User: The target is a DUF559 domain-containing protein: MDSKSFRRLQRQEPTPAEMRMWSILRDRRFSGYKFRRQHSIGKYTVDFYCHRLKLVVEVDGKVHDELGQCFYDYERDQWLSSQGIIVVRYENEALLKWCENVTDDLLALIKDIESKE

The starting minibinder is: MSYFSAGALRRLYDKLREYGVDADAILRPHGLTRDDVYDPKRRIPSEQFLRAFVALARAVEEARRRNQ

Co-folded model of the target and the binder:
Amino acid sequence: MDSKSFRRLQRQEPTPAEMRMWSILRDRRFSGYKFRRQHSIGKYTVDFYCHRLKLVVEVDGKVHDELGQCFYDYERDQWLSSQGIIVVRYENEALLKWCENVTDDLLALIKDIESKE
Amino acid sequence: MSYFSAGALRRLYDKLREYGVDADAILRPHGLTRDDVYDPKRRIPSEQFLRAFVALARAVEEARRRNQ
Repeated sequence: MDSKSFRRLQRQEPTPAEMRMWSILRDRRFSGYKFRRQHSIGKYTVDFYCHRLKLVVEVDGKVHDELGQCFYDYERDQWLSSQGIIVVRYENEALLKWCENVTDDLLALIKDIESKE
Repeated sequence: MSYFSAGALRRLYDKLREYGVDADAILRPHGLTRDDVYDPKRRIPSEQFLRAFVALARAVEEARRRNQ
């Protein structure tokens, strides 16, 4: 492994599912909305955030049945909701195998958000 | 109104099946089916998710105690 390859490995690379989601969202590609990656809201850092929609999109790369993690995620979502922010999560498998269904679902959610404004 | 994926419910569902517990009966009052739980594309409203999660998690704890 040469030094250039070693330096690339030291950088935290997004997962394939995260790359897929970002490729859909970046540069206003998704219905003209601006999404920011790794955005801070309060004490939390979220995967993707669109301020105009107050929408957080997360790639759920960790799947486990731990009560502690579930309560942490739920408490985080409740706090974000108190700020008027909606969170939606998509699994790695959905993004990697069912990408068109994910984009269709996200569009449907966005239309629902817009209809309430 | 936020949304969760089905992954955490799926794992609890599988654990209950290992213990021989009828997980479908636990999900039914919360409007979720086995098909929902195993669909990686399913988006579940947060309140529905939490109610189902708590019900499944409580059942897993009860089953664990009975198998000790």

All structures and binding effects here are computed, not measured. What do the binder substitutions Y3F and F49I do together?

Expert: They are predicted to weaken binding greatly. In the start, binder Y3 pairs its backbone with target V87 and rests against target V88 and L109, while binder F49 meets target C70. The variant cannot be placed reliably, and the effects of losing the hydroxyl at 3 and the ring at 49 cannot be separated.

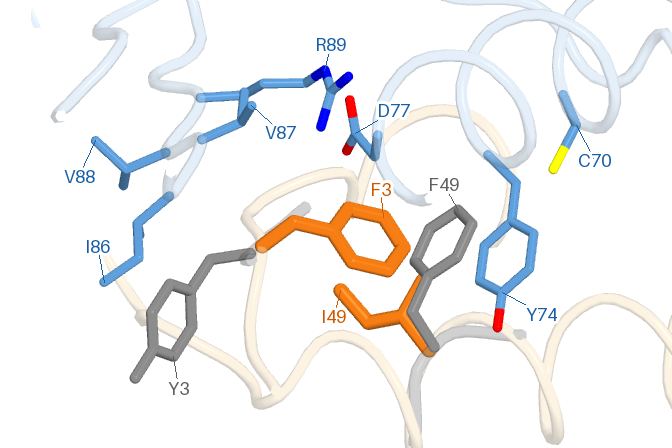
Y3F and F49I overlaid on the earlier pose near target C70 and V88, with old side chains gray, new ones orange and target residues blue. In every panel, a dashed line is a polar contact in that particular model; only those that persist from model to model count as bonds in the text.

User: What about L50Y?

Expert: Predicted binding is much weaker. L50, on the binder's fourth helix, lies against target Y74. The variant's position is uncertain, but a bulkier, more polar tyrosine may not fit where leucine does.

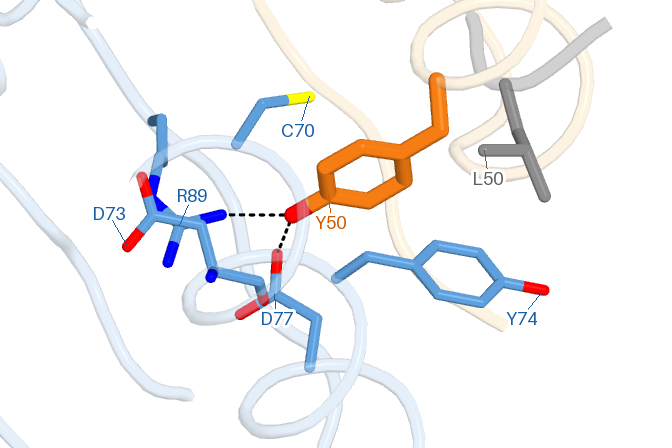
L50Y near target C70, D73 and Y74.

User: And P40A?

Expert: It is predicted to leave binding about the same. The loop proline touches target E93, whereas alanine touches target A94 and W98, apparently an even trade. The start remains the running best.

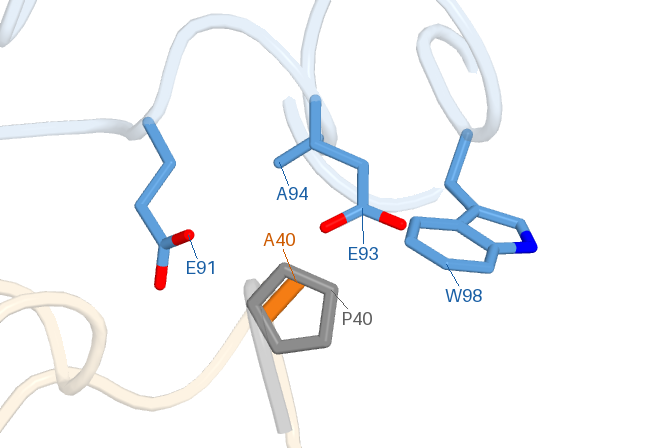
P40A beside target E93, A94 and W98.

User: How does F4Y fare?

Expert: It is predicted to weaken binding sharply. F4, on the binder's first strand, sits among target D73, Y74, D77 and R89. The added hydroxyl may be hard to accommodate there, though no dependable structure confirms this.

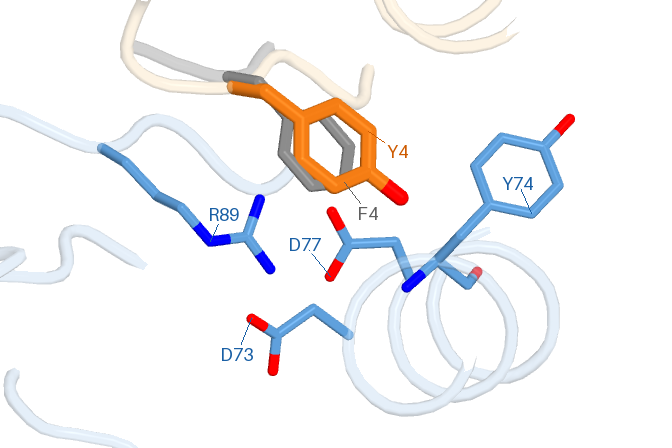
F4Y overlaid on the earlier pose among target D73, Y74, D77 and R89.

User: What if F4Y comes with R11V?

Expert: Again, predicted binding weakens greatly. R11, on the binder's first helix, originally touches target V63; the new contacts are unresolved. Since F4Y alone is so costly, this design says little about R11V.

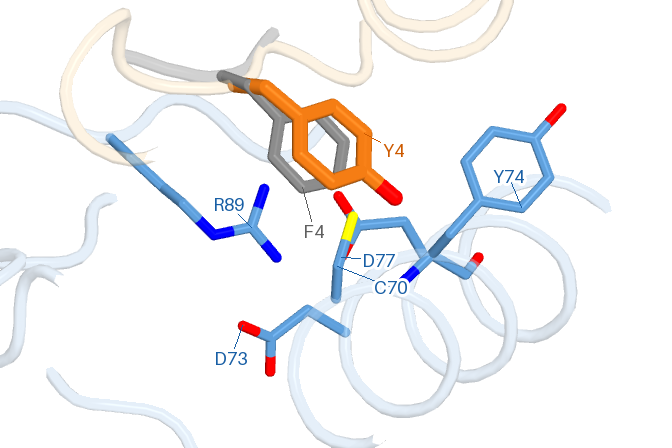
F4Y overlaid on the earlier pose near target C70, Y74 and R89.

User: What does S2K do?

Expert: A large weakening of binding is predicted. Binder S2 sits against target D77 and hydrogen-bonds to the backbone of target V87. No reliable complex emerges with lysine, which may be too long for this spot despite the nearby negative charge.

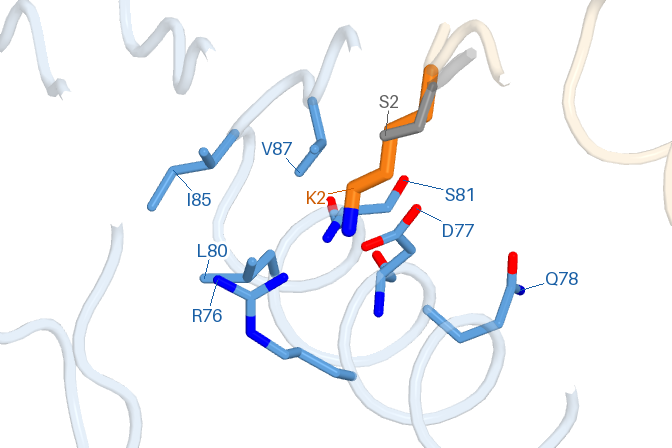
S2K overlaid on the earlier pose near target D77, S81 and V87.

User: And R43H?

Expert: This is predicted to weaken binding severely. R43, on the binder's second strand, lies along target V88 and L109 and forms a salt bridge with target D105. Histidine's placement is unknown, but being shorter and mostly neutral, it probably cannot do both jobs.

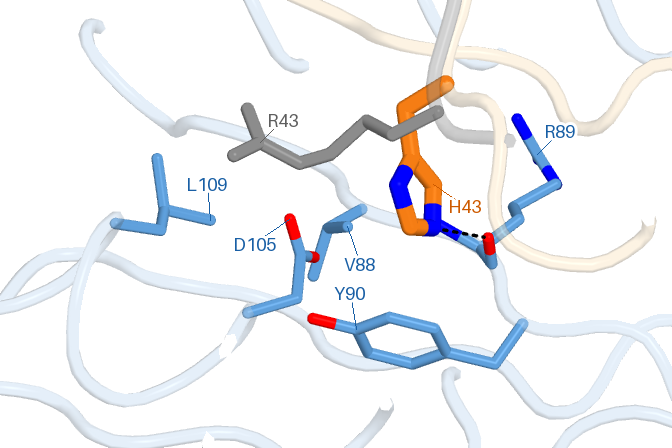
R43H near target V88, D105 and L109.

User: What happens with S5Y?

Expert: Modelled binding becomes far weaker. Binder S5 hydrogen-bonds to target D60 and touches target E91. The variant has no trustworthy pose; a large ring plausibly crowds the strand away from the target.

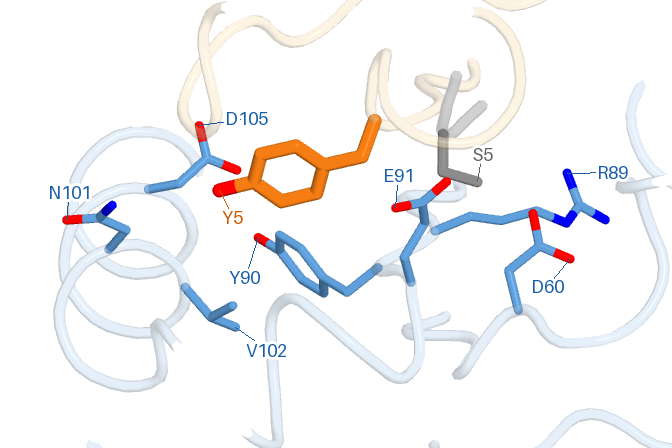
S5Y near target D60, R89 and E91.

User: How about R11V with K41N?

Expert: The pair is predicted to weaken binding greatly. Binder R11 touches target V63, and the binder's loop residue K41 leans on target W98 and N101. With the new arrangement uncertain and neither substitution isolated, the cause stays open.

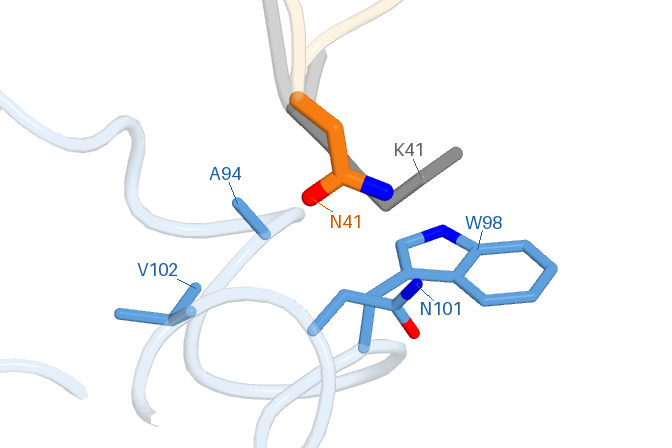
K41N overlaid on the earlier pose near target W98 and N101.

User: What does F4R do?

Expert: It is predicted to strengthen binding, and this design becomes the running best. Arginine gives up the ring's contacts with target Y74 and D77 but forms salt bridges with target D60 and D73, which seem to outweigh the like charge of nearby target R89. Binder Y3 also gains backbone pairing with R89, while binder S2 shifts its hydrogen bonding from target V87 to D77 and S81.

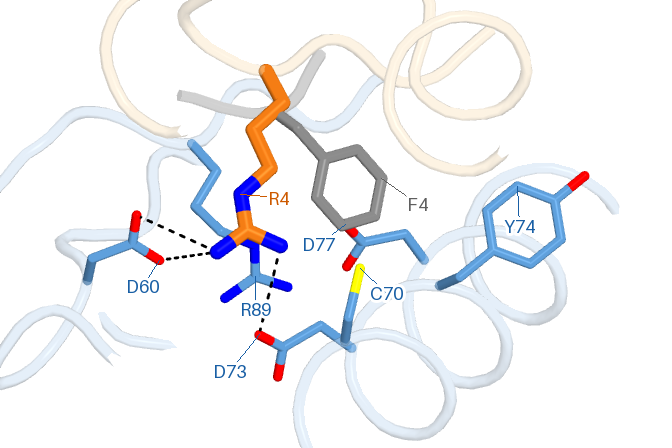
F4R among target D60, D73 and R89.

User: With R4 in place, what about Y3Q?

Expert: Predicted binding weakens substantially. Glutamine keeps the backbone pairing with target V87 and R89 but loses tyrosine's contacts with target I86, V88 and L109. That hydrophobic patch probably suits a ring better than a polar amide. Binder S2 also loses its hydrogen bond to target S81.

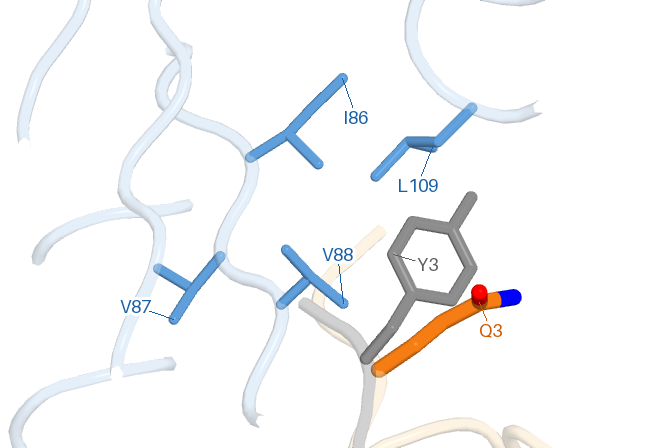
Y3Q beside target I86, V88 and L109.

User: And Y3A?

Expert: It too is predicted to weaken binding greatly. The backbone pairing survives, but alanine does not reach the patch. Among other shifts, binder L12 and K15 lose contact with target D65. Both this design and Y3Q suggest that strand pairing needs side-chain support.

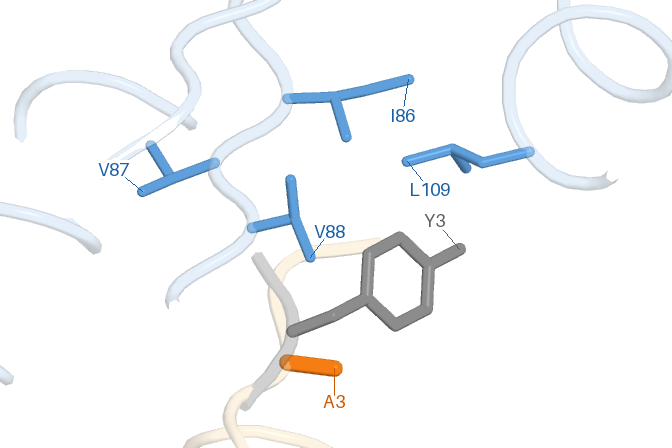
Y3A beside target I86, V88 and L109.

User: What about S2T with L12Q?

Expert: Together they are predicted to strengthen binding, so both join F4R in the running best. Binder T2 touches target D77 and V87 and hydrogen-bonds to Q78, replacing serine's bonds to D77 and S81. Binder Q12 trades leucine's contact with target D65 for a hydrogen bond to E66.

Binder R11 also gains a salt bridge to target E66 and binder M1 a hydrogen bond to target S81, while binder K15 loses its bridge to D65. An amide plausibly suits this acidic stretch better than leucine, but neither substitution can be credited alone.

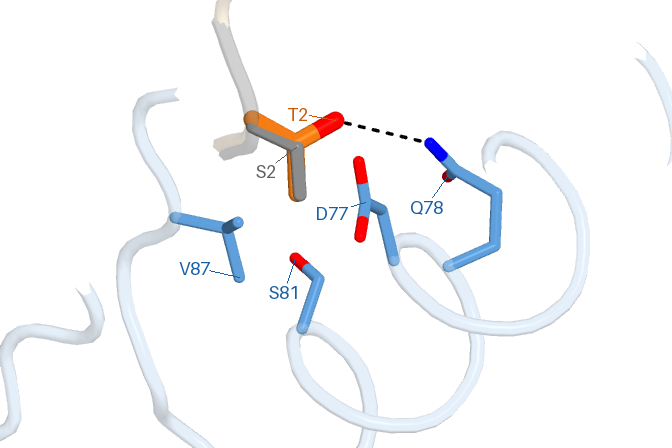
S2T near target D77, Q78, S81 and V87.

User: How do M1Q and L50S fare together?

Expert: Much weaker binding is predicted, with no dependable placement. Binder M1 bonds to target S81 and V87 through its backbone, which glutamine could in principle also do. Binder L50 covers target F71 and Y74, which a small, polar serine would do poorly. That makes L50S the likelier cause, though it is not isolated.

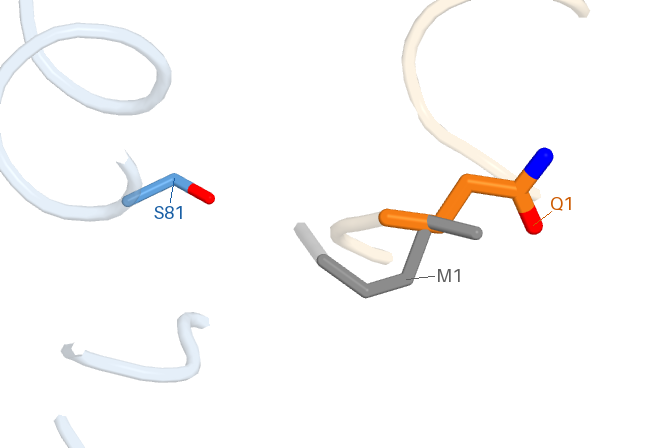
M1Q overlaid on the earlier pose near target S81.

User: What does S46R do?

Expert: It is predicted to weaken binding sharply. S46, on the binder's fourth helix, sits against target Y74. Arginine's contacts cannot be read reliably, but its bulk may keep the helix from settling there.

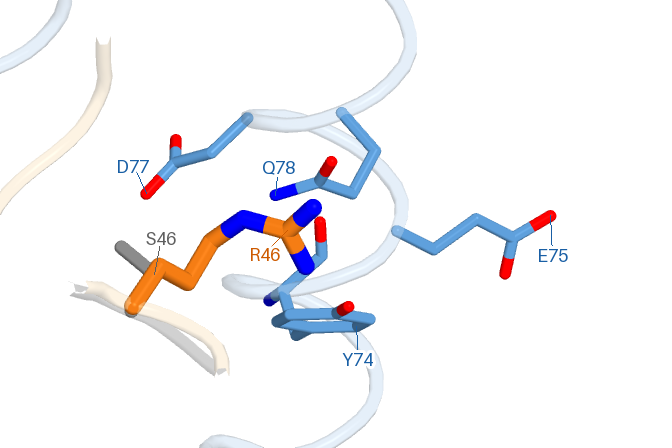
S46R overlaid on the earlier pose near target Y74, E75 and Q78.

User: And R10K with A57S?

Expert: Predicted binding weakens. Binder R10 forms salt bridges with target E91 and E93 and touches W98, whereas lysine holds no lasting contact. Binder position 57 only grazes target L67 either way, so losing arginine's reach and broad charged group is the likelier explanation, though unproven. A new salt bridge from binder K41 to target D104 apparently does not compensate.

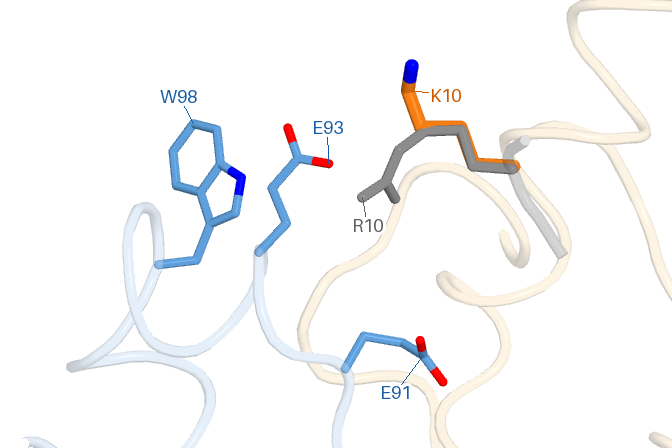
R10K near target E91, E93 and W98.

User: What about E47V?

Expert: Predicted binding is essentially unchanged, and the running best keeps E47. Glutamate and valine both rest against target Y74, suggesting that the charge matters little here.

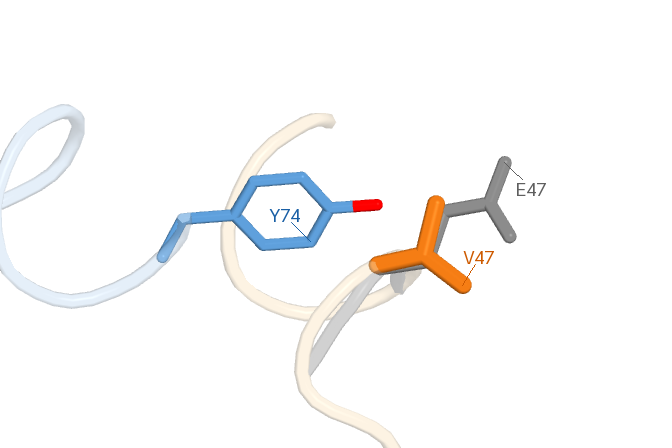
E47V beside target Y74.

User: What happens with R4Y?

Expert: It is predicted to weaken binding greatly, leaving the complex poorly defined. Neutral tyrosine cannot reproduce arginine's salt bridges with target D60 and D73. Charge is probably only part of the reason, since tyrosine also fares far worse than phenylalanine here.

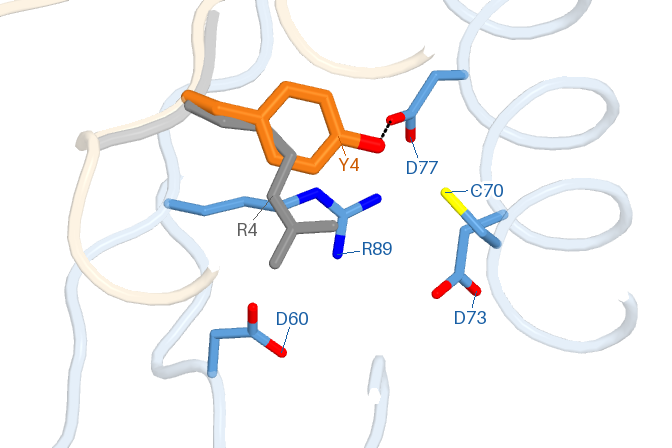
R4Y among target D60, D73 and R89.

User: And K41G?

Expert: This substitution is predicted to strengthen binding and enters the running best. Lysine lies against target N101, while glycine only brushes target N101 and D105. These contacts do not explain the gain; glycine may let the loop adopt a more favorable shape.

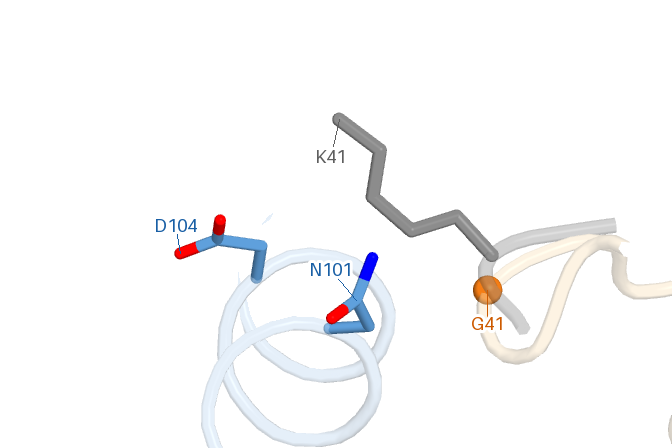
K41G near target N101 and D104.

User: Which design is best overall?

Expert: The one carrying S2T, F4R, L12Q and K41G, which has a confidently modelled interface and is predicted to bind far more strongly than the start.

Its sequence is: MTYRSAGALRRQYDKLREYGVDADAILRPHGLTRDDVYDPGRRIPSEQFLRAFVALARAVEEARRRNQ

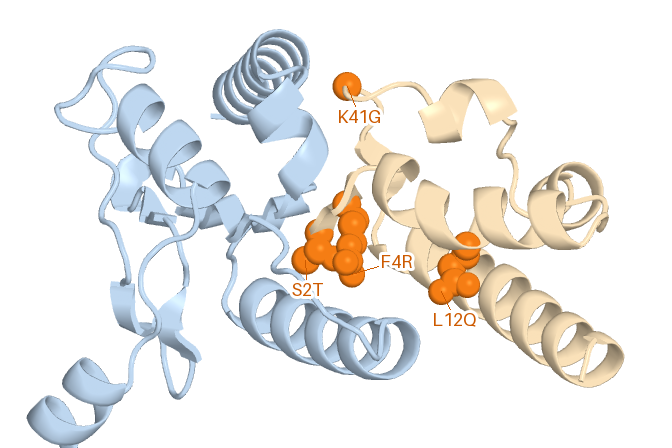
The final complex, with the target pale blue, the binder pale orange and side chains that differ from the start as orange spheres.

User: What does this target want from a binder?

Expert: The predictions favor a binder strand that pairs with the backbone of target V87 and R89. Along it, they favor a small hydroxyl-bearing residue at 2, tyrosine at 3 over target I86 and V88, arginine at 4 reaching target D60 and D73, and a small serine at 5.

Around that strand, they favor arginines and polar groups facing the target's acids: binder R10 toward target E91 and E93, binder R11 and Q12 toward target E66, and binder R43 toward target D105. The binder's hydrophobic F49, L50, F53 and V54 cover the target helix bearing L67, C70, F71 and Y74. Glycine is favored at binder position 41, while 40 tolerates alanine and 47 valine.

The predictions argue against long or bulky replacements at binder positions 2, 5 and 46, tyrosine at 4 or 50, removing the ring at 3, and shortening the arginine at 43 or, probably, at 10.